Client: My target is an SGNH/GDSL hydrolase family protein from Solitalea, possibly just one domain of it. Which site are we looking at?

Consultant: A surface of helices and loops, where aromatic and aliphatic side chains lie among polar and charged ones. No binder discussed here has been made or assayed, and all structures and binding effects are predictions.

Client: The target sequence is: MSQQKITYLALGDSYTIGEAVEETDRYPVQLASFLNSDGLNVANPKIIATTGWTTDELMAGIEKAQLSETFDFVTLLIGVNNQYRKRSTEAYRRDFRRLLRIANKFAGGNRKRVFVLSIPDWGATPFGKENRETITAAINRFNAVNNEECTRYGVSYTDITPSSYKVLDDLTYLASDQLHYSGKMYAEWAKLALPIIKERLK

The starting nanobody, numbered sequentially rather than by an antibody scheme, is: QVQLVESGGGLVQAGGSLRLSCAASRSIFRSNVLGWYRQAPGKQRELVADITTDGSTNYADSVKGRFTIARDNAKNTAYLQMNSLKPEDTAVYYCNASPRYYRDIKLWGQGTQVTVSS

Here is the predicted structure of the unmutated complex.
């Protein structure tokens, strides 16, 4: 019983698959490592994520994976590409609701085992700086949807967005492409999510 | 800190050649599509050529057969070889970098003037 592996499904996009960083730097991989350092026995995460995915593309990727199992916990970080492609927050809300239900199903119907991370504000990156005010305002609107829907559905919401502003003073928080984040930033996101996940895995 | 530096611009007679260089930091160079745009007075900035990290190239119709874009990964430098120059090629030429999955987001250099006299 104590040696049985805890299973983890991570759903997202470039911020989950770790565009421009090594596998060990991905936030789901670091999160599992931190949980194991604290005495749990978490298996390598199953990751369904691809750079550039919007909510509908993530849903299609989940269907293509044809998963039949459930997992002990699920993380969801999605929406930056919906914002980037200037999709409406109304369409995003509909899709995000569906993704919460999908994540809950994979968590065995246990909403306490679904953990959403907020969307980082890429407006603070070198590629986003020219349009920072517009990007920041849009990211805030998408995160308001995330927060509202997580509250309505009764799932955990971890606000990692303030961490994304560290890139303004310290470029080591960015990956080599100067748009995506480094393993240092992903460690911060994992540490922000760690306490609630530990609590809910008891 | 954007680190794209263009060089090689100048004055040249019609029919002549120039080679533009864009030096980039290693991180910007290796992870991004590199490109050249140009802007003539009173006109919008327009694509001239770009080259992906794997070497695939794309050219504006107005320069096909005359201009060649290349990467030198050892020097973190992209080149634009411009042959058979015409007065219509007169413009400020800008190097840029863009992420491969987000091609309309760009980091720009300062630009280098190319003037083609008849």
């Amino acid at each position: 019983m104590s040696q049985q592996k805890i299973t983890y499904l991570a759903l997202g996009d470039s911020y989950t698959i770790g565009e421009a960083v090594e596998e060990t730097d991905r936030y789901p991989v670091q999160l599992a490592s931190f949980l194991n350092s604290d005495g749990l026995n978490v298996a390598n995460p199953k990751i369904i994520a691809t750079t550039g995915w919007t909510t509908d593309e993530l849903m299609a990727g989940i269907e293509k994976a044809q998963l039949s199992e459930t997992f002990d916990f699920v993380t969801l970080l999605i929406g930056v590409n919906n914002q980037y492609r200037k999709r409406s927050t109304e369409a995003y809300r509909r899709d995000f609701r569906r993704l919460l239900r999908i994540a809950n199903k994979f968590a065995g119907g246990n909403r306490k085992r679904v953990f959403v991370l907020s969307i980082p504000d890429w407006g603070a990156t070198p590629f986003g700086k020219e349009n920072r005010e517009t990007i920041t305002a849009a990211i805030n609107r998408f995160n308001a949807v995330n927060n509202e829907e997580c509250t309505r559905y009764g799932v955990s919401y971890t606000d990692i967005t303030p961490s994304s502003y560290k890139v303004l003073d310290d470029l080591t928080y960015l990956a080599s492409d100067q748009l995506h984040y480094s393993g240092k930033m992903y460690a911060e996101w994992a540490k922000l999510a760690l306490p609630i996940i530990k609590e809910r895995l008891k | 800190q954007v680190q794209l530096v263009e060089s090689g611009g100048g004055l040249v007679q019609a029919g002549g050649s120039l080679r533009l260089s864009c030096a980039a930091s290693r991180s910007i160079f290796r992870s991004n599509v590199l490109g050249w745009y140009r802007q003539a007075p009173g006109k919008q900035r327009e694509l001239v050529a770009d080259i992906t990290t794997d070497g695939s190239t794309n050219y504006a119709d107005s320069v096909k057969g005359r201009f060649t874009i290349a990467r030198d990964n050892a020097k973190n430098t992209a080149y634009l070889q411009m042959n058979s120059l015409k007065p219509e090629d007169t413009a400020v030429y800008y190097c840029n970098a863009s992420p491969r999955y987000y091609r309309d987001i760009k980091l720009w250099g300062q630009g280098t003037q190319v003037t083609v006299s008849s």

Consultant: The site includes the target's Asn81, Tyr84, Trp122, Pro126 and Phe127 in helices, with Glu19, Thr51 and Ser176 through His180 in loops. The starting nanobody has no reliable predicted placement on the target.

Client: What does P99K do in the binder's CDR3?

Consultant: It ranks lower than the start. A rigid proline becomes a flexible, charged lysine, but neither design docks convincingly, so contacts cannot explain the difference.

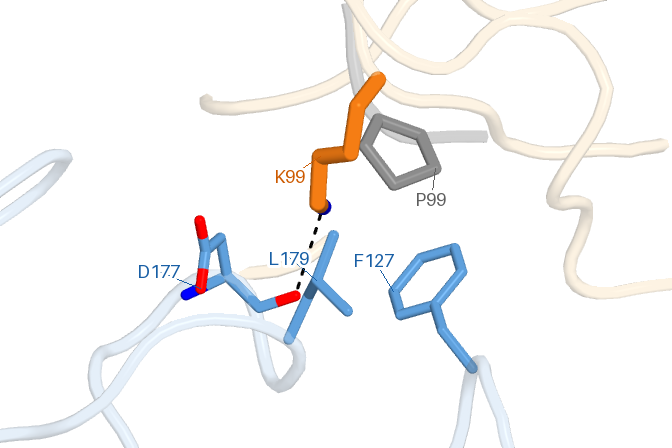
P99K near target Phe127, Asp177 and Leu179, with the old side chain in gray, the new one in orange and target residues in blue. Throughout, dashed lines are the polar contacts of just the one model drawn; some don't hold up in repeat predictions, and the text doesn't count them.

Client: And S98V, next door?

Consultant: The predicted effect is negative. Valine replaces a small hydroxyl side chain with a branched hydrophobic one, and the placement stays uncertain.

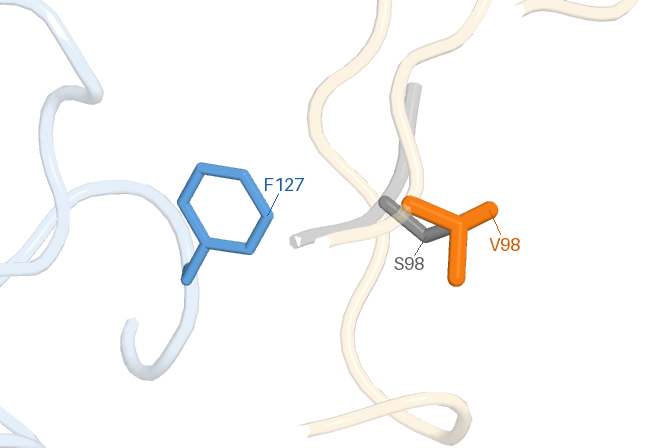
S98V with target Phe127.

Client: What about S31H in CDR1?

Consultant: This variant ranks worse than the start. Histidine brings a bulkier polar ring, but there is no dependable pose in which to judge its fit.

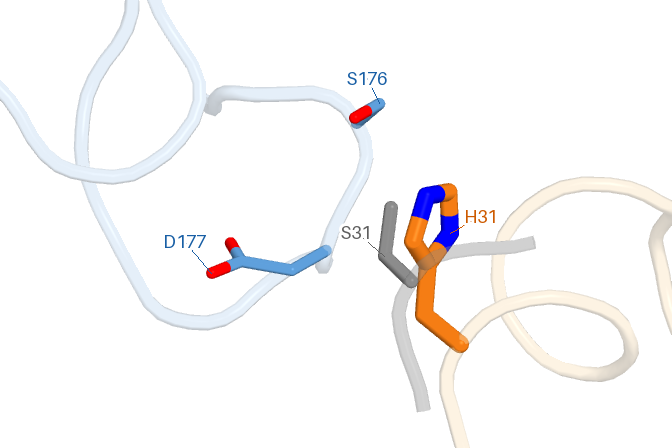
S31H with target Ser176 and Asp177.

Client: How does A97F+Y101K fare in CDR3?

Consultant: The pair is computed to be unfavorable. It adds an aromatic ring at one position and swaps a ring for a charge at another. The docking is unresolved, and neither substitution can be singled out.

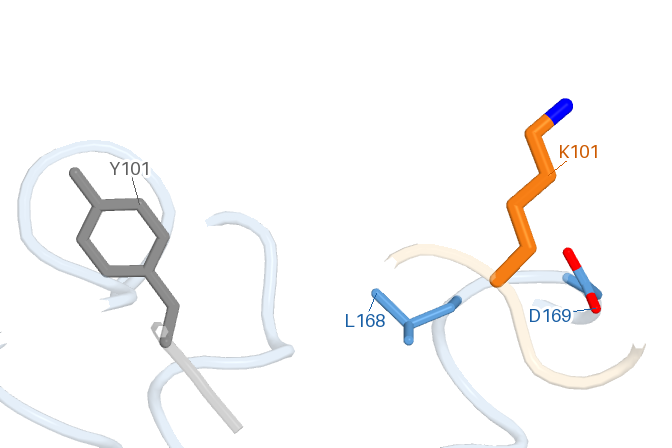
Y101K with target Leu168 and Asp169, the old binder overlaid on the new pose.

Client: And I105K, further along that loop?

Consultant: It ranks lower, so the start remains the best design so far. A hydrophobic side chain becomes charged, again without a trustworthy pose to interpret.

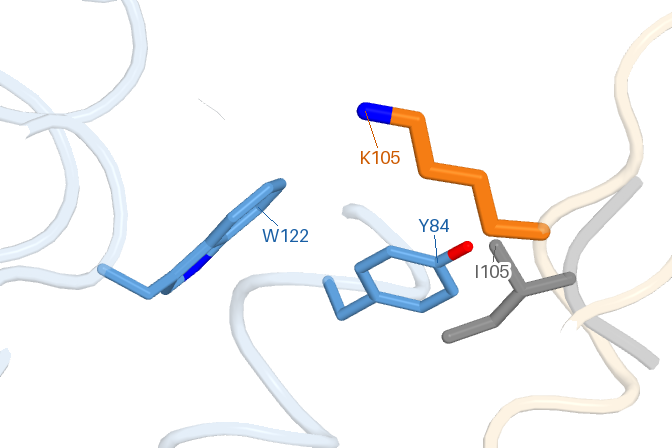
I105K with target Tyr84 and Trp122, the old binder overlaid on the new pose.

Client: What happens with N32V in CDR1?

Consultant: The modelled interaction gets stronger, and Val32 is carried forward. The nanobody now has a credible placement, with the valine just grazing the target's Phe127 and Asp177. Such light contact explains little, though replacing the polar amide might help the loop settle beside the aromatic ring.

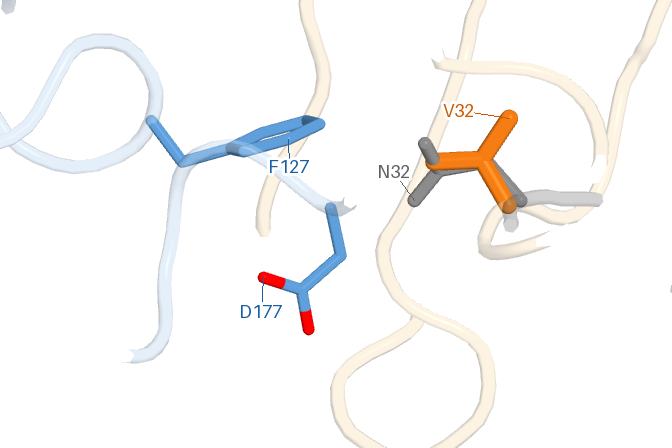
N32V with target Phe127 and Asp177.

Client: On that background, what about R30S+Y101I?

Consultant: It ranks higher and becomes the best design so far. Neither arginine nor serine at CDR1 position 30 holds a steady target contact. In CDR3, Tyr101 lies against the target's Glu19 and Thr51, while the smaller isoleucine keeps only Thr51. Elsewhere, binder Val32 now packs against target Asp177, and binder Leu107 against target Pro126. The nanobody may be seating more snugly, but the credit belongs to the pair.

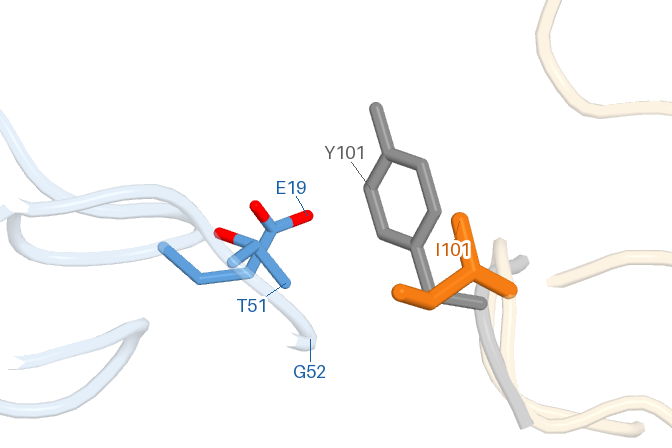
Y101I with target Glu19, Thr51 and Gly52.

Client: What does I105L do in CDR3?

Consultant: The predicted effect is positive, so Leu105 stays. Isoleucine already nestles among the target's Trp122, Phe127 and Leu179. Leucine keeps those neighbors and also reaches Tyr84. The two side chains are the same size, so branching farther from the backbone probably suits the shape of this hydrophobic patch.

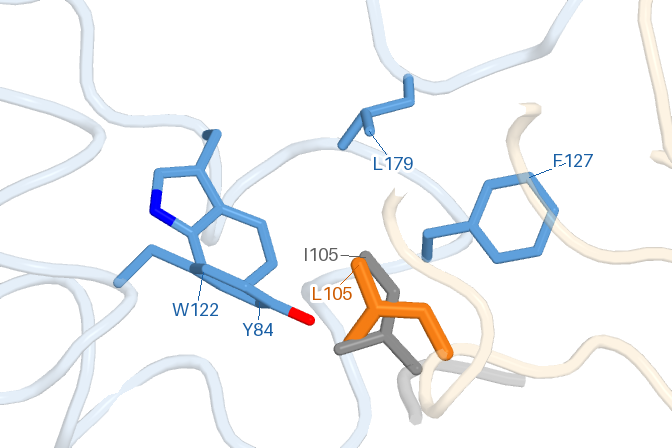
I105L with target Tyr84, Trp122, Phe127 and Leu179.

Client: And Y102D, in the same loop?

Consultant: It ranks far worse than the best design so far. The binder's Tyr102 hydrogen-bonds to target Asn81 and rests against Tyr84, Leu179 and His180. With aspartate, the nanobody no longer docks reliably. A short, charged side chain presumably cannot replace both the ring's broad surface and the hydroxyl's reach.

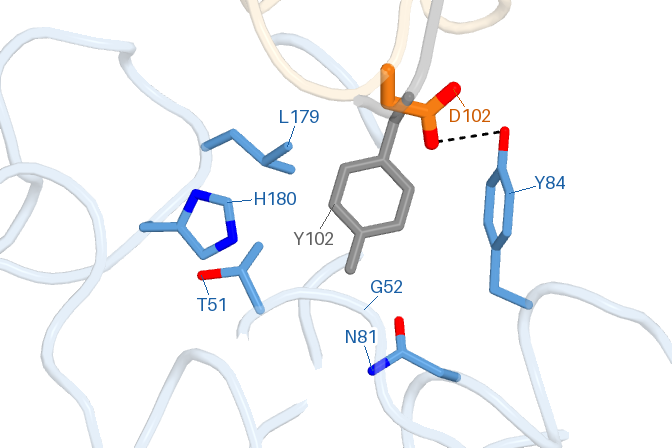
Y102D with target Thr51, Gly52, Asn81, Tyr84, Leu179 and His180.

Client: How about L107R, at the end of CDR3?

Consultant: The modelled interaction gets weaker, so leucine is retained. Leu107 sits against the target's Pro126 and Phe127. Arginine keeps the Phe127 contact but trades packing on Pro126 for a hydrogen bond to its backbone, while binder Tyr102 loses its packing with target His180. The new bond apparently does not make up for the lost fit.

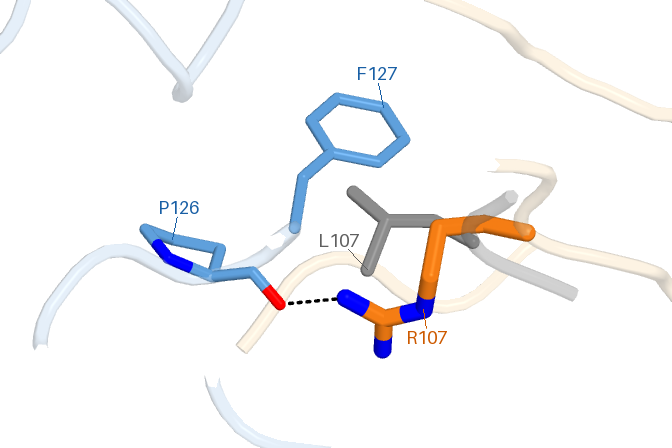
L107R with target Pro126 and Phe127.

Client: What comes of I28Y+S98L?

Consultant: This variant ranks much lower and is set aside. Beforehand, Ile28 in CDR1 leans on target Gln178, and Ser98 in CDR3 only brushes target Phe127. With both enlarged, the placement becomes uncertain. Crowding is plausible, but either substitution could be responsible.

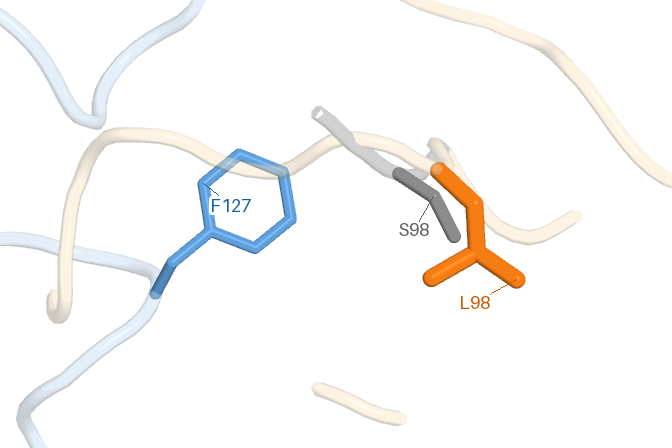
S98L with target Phe127.

Client: And S31N+Y102L, across CDR1 and CDR3?

Consultant: It is computed to be strongly unfavorable. Asn31 preserves the serine's hydrogen bond to target Ser176 and its contact with Asp177, but stops packing against Ser176. Leu102 keeps only target Tyr84, giving up the Asn81 hydrogen bond and the Leu179 and His180 contacts. Binder Ser30 gains a hydrogen bond to Ser176, while binder Asp104 loses one to Tyr84. Together with Y102D, this suggests that position 102 needs more than hydrophobicity, although S31N may contribute.

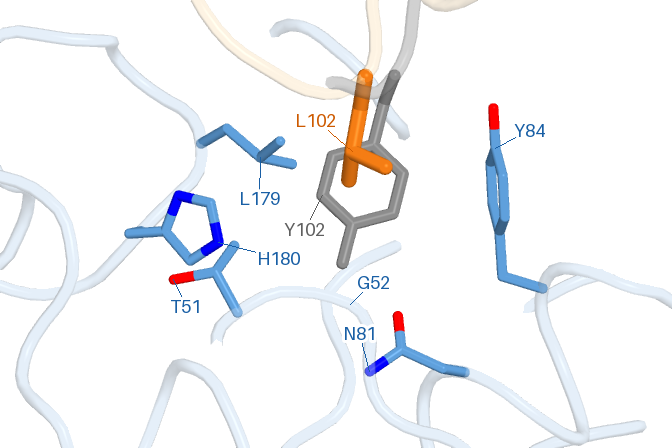
Y102L with target Thr51, Gly52, Asn81, Tyr84, Leu179 and His180.

Client: What about S27Q+A97F?

Consultant: It ranks better, and both substitutions join the best design so far. CDR1 position 27 only skims target Ser176 with either side chain. In CDR3, Ala97 hardly reaches target Phe127, whereas phenylalanine packs against it and Gln178. Filling that space with a ring is the likelier explanation, though it is not isolated. A97F also appears in the lower-ranking variant with Y101K, so context seems to matter.

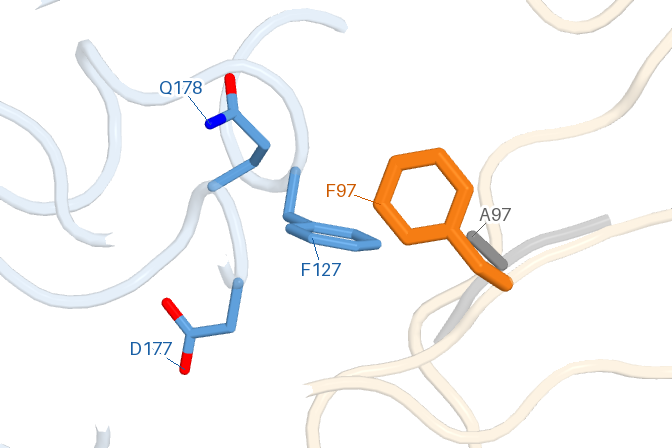
A97F with target Phe127, Asp177 and Gln178.

Client: From there, what does F97A+I101S do in CDR3?

Consultant: The predicted effect is strongly negative, so Phe97 and Ile101 stay. Alanine gives up target Gln178 and scarcely meets Phe127. Serine replaces the isoleucine's packing on target Thr51 with glancing contacts to Thr51 and Glu19. Both changes remove nonpolar surface, a likely cause, but their shares cannot be separated.

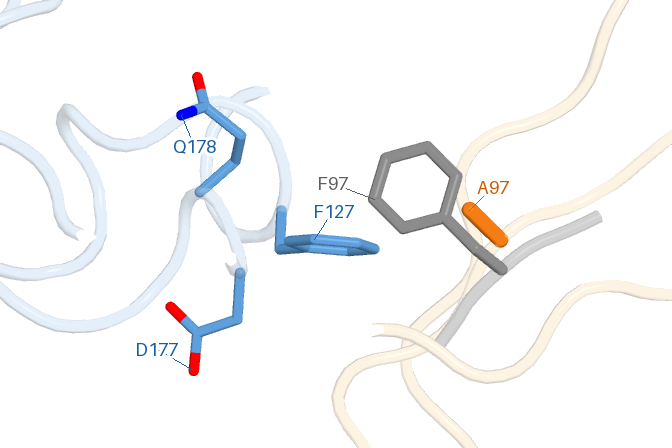
F97A with target Phe127, Asp177 and Gln178.

Client: And P99L+D104Y, also in CDR3?

Consultant: The modelled interaction gets much weaker. Leu99 keeps the proline's contacts with target Phe127 and Leu179 and adds Asp177. Tyr104 loses the aspartate's hydrogen bond to target Tyr84 and finds no steady partner. Binder Gln1 gains contact with target Leu171, but binder Ser31 loses its hold on Ser176 and Asp177, including the hydrogen bond. Losing the proline's rigidity or the aspartate's bond may shift the loops.

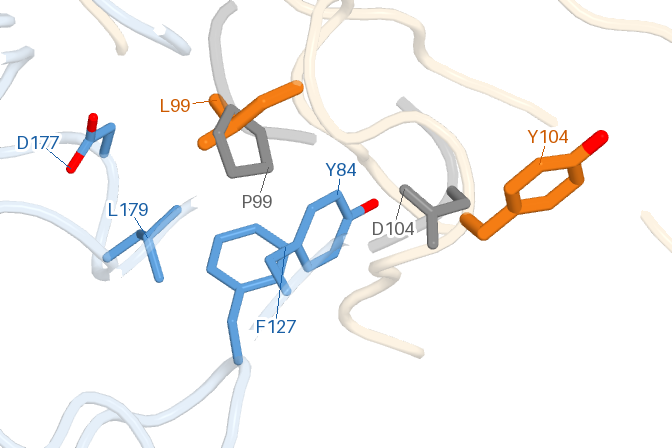
P99L+D104Y with target Tyr84, Phe127, Asp177 and Leu179.

Client: Which design is best overall?

Consultant: The one carrying S27Q+R30S+Y101I+N32V+A97F+I105L. It ranks far higher than the start and has a confidently predicted interface.

Its sequence is: QVQLVESGGGLVQAGGSLRLSCAASRQIFSSVVLGWYRQAPGKQRELVADITTDGSTNYADSVKGRFTIARDNAKNTAYLQMNSLKPEDTAVYYCNFSPRIYRDLKLWGQGTQVTVSS

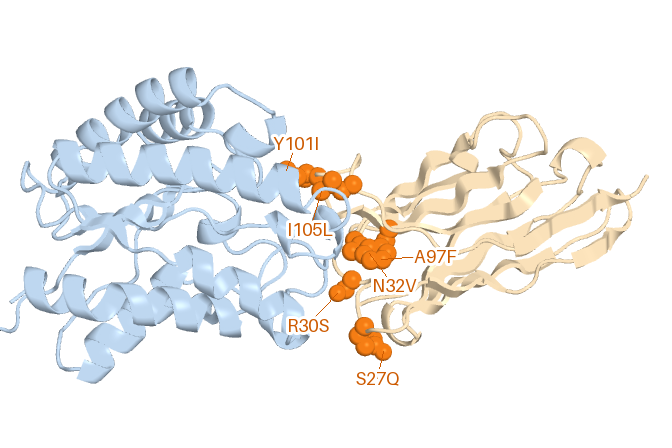
The final complex, with the target in pale blue, the binder in pale orange and side chains that differ from the start as orange spheres.

Client: So what does this target want from a binder?

Consultant: The predictions favor well-fitted nonpolar side chains around the target's Phe127, supplied by CDR3 residues Phe97, Pro99, Leu105 and Leu107. Leu105 also reaches target Tyr84, Trp122 and Leu179. At binder position 102 they favor tyrosine, which combines ring packing with a hydrogen bond to target Asn81. Branched hydrophobic residues complete the packing: binder Ile28 against target Gln178, Val32 against Asp177 and Ile101 against Thr51.

Polar contacts surround this core. Binder Ser31 hydrogen-bonds to target Ser176, and binder Asp104 to target Tyr84. Binder Arg100 forms a salt bridge with target Glu19, and binder Gln1 a hydrogen bond to target Lys129, though no variant probes those positions.

The predictions argue against charge at binder positions 99, 102, 105 and 107, against bulk at 98, and against shrinking 97 and 101 together. They favor keeping the close packing intact, even when giving some up would buy a new hydrogen bond.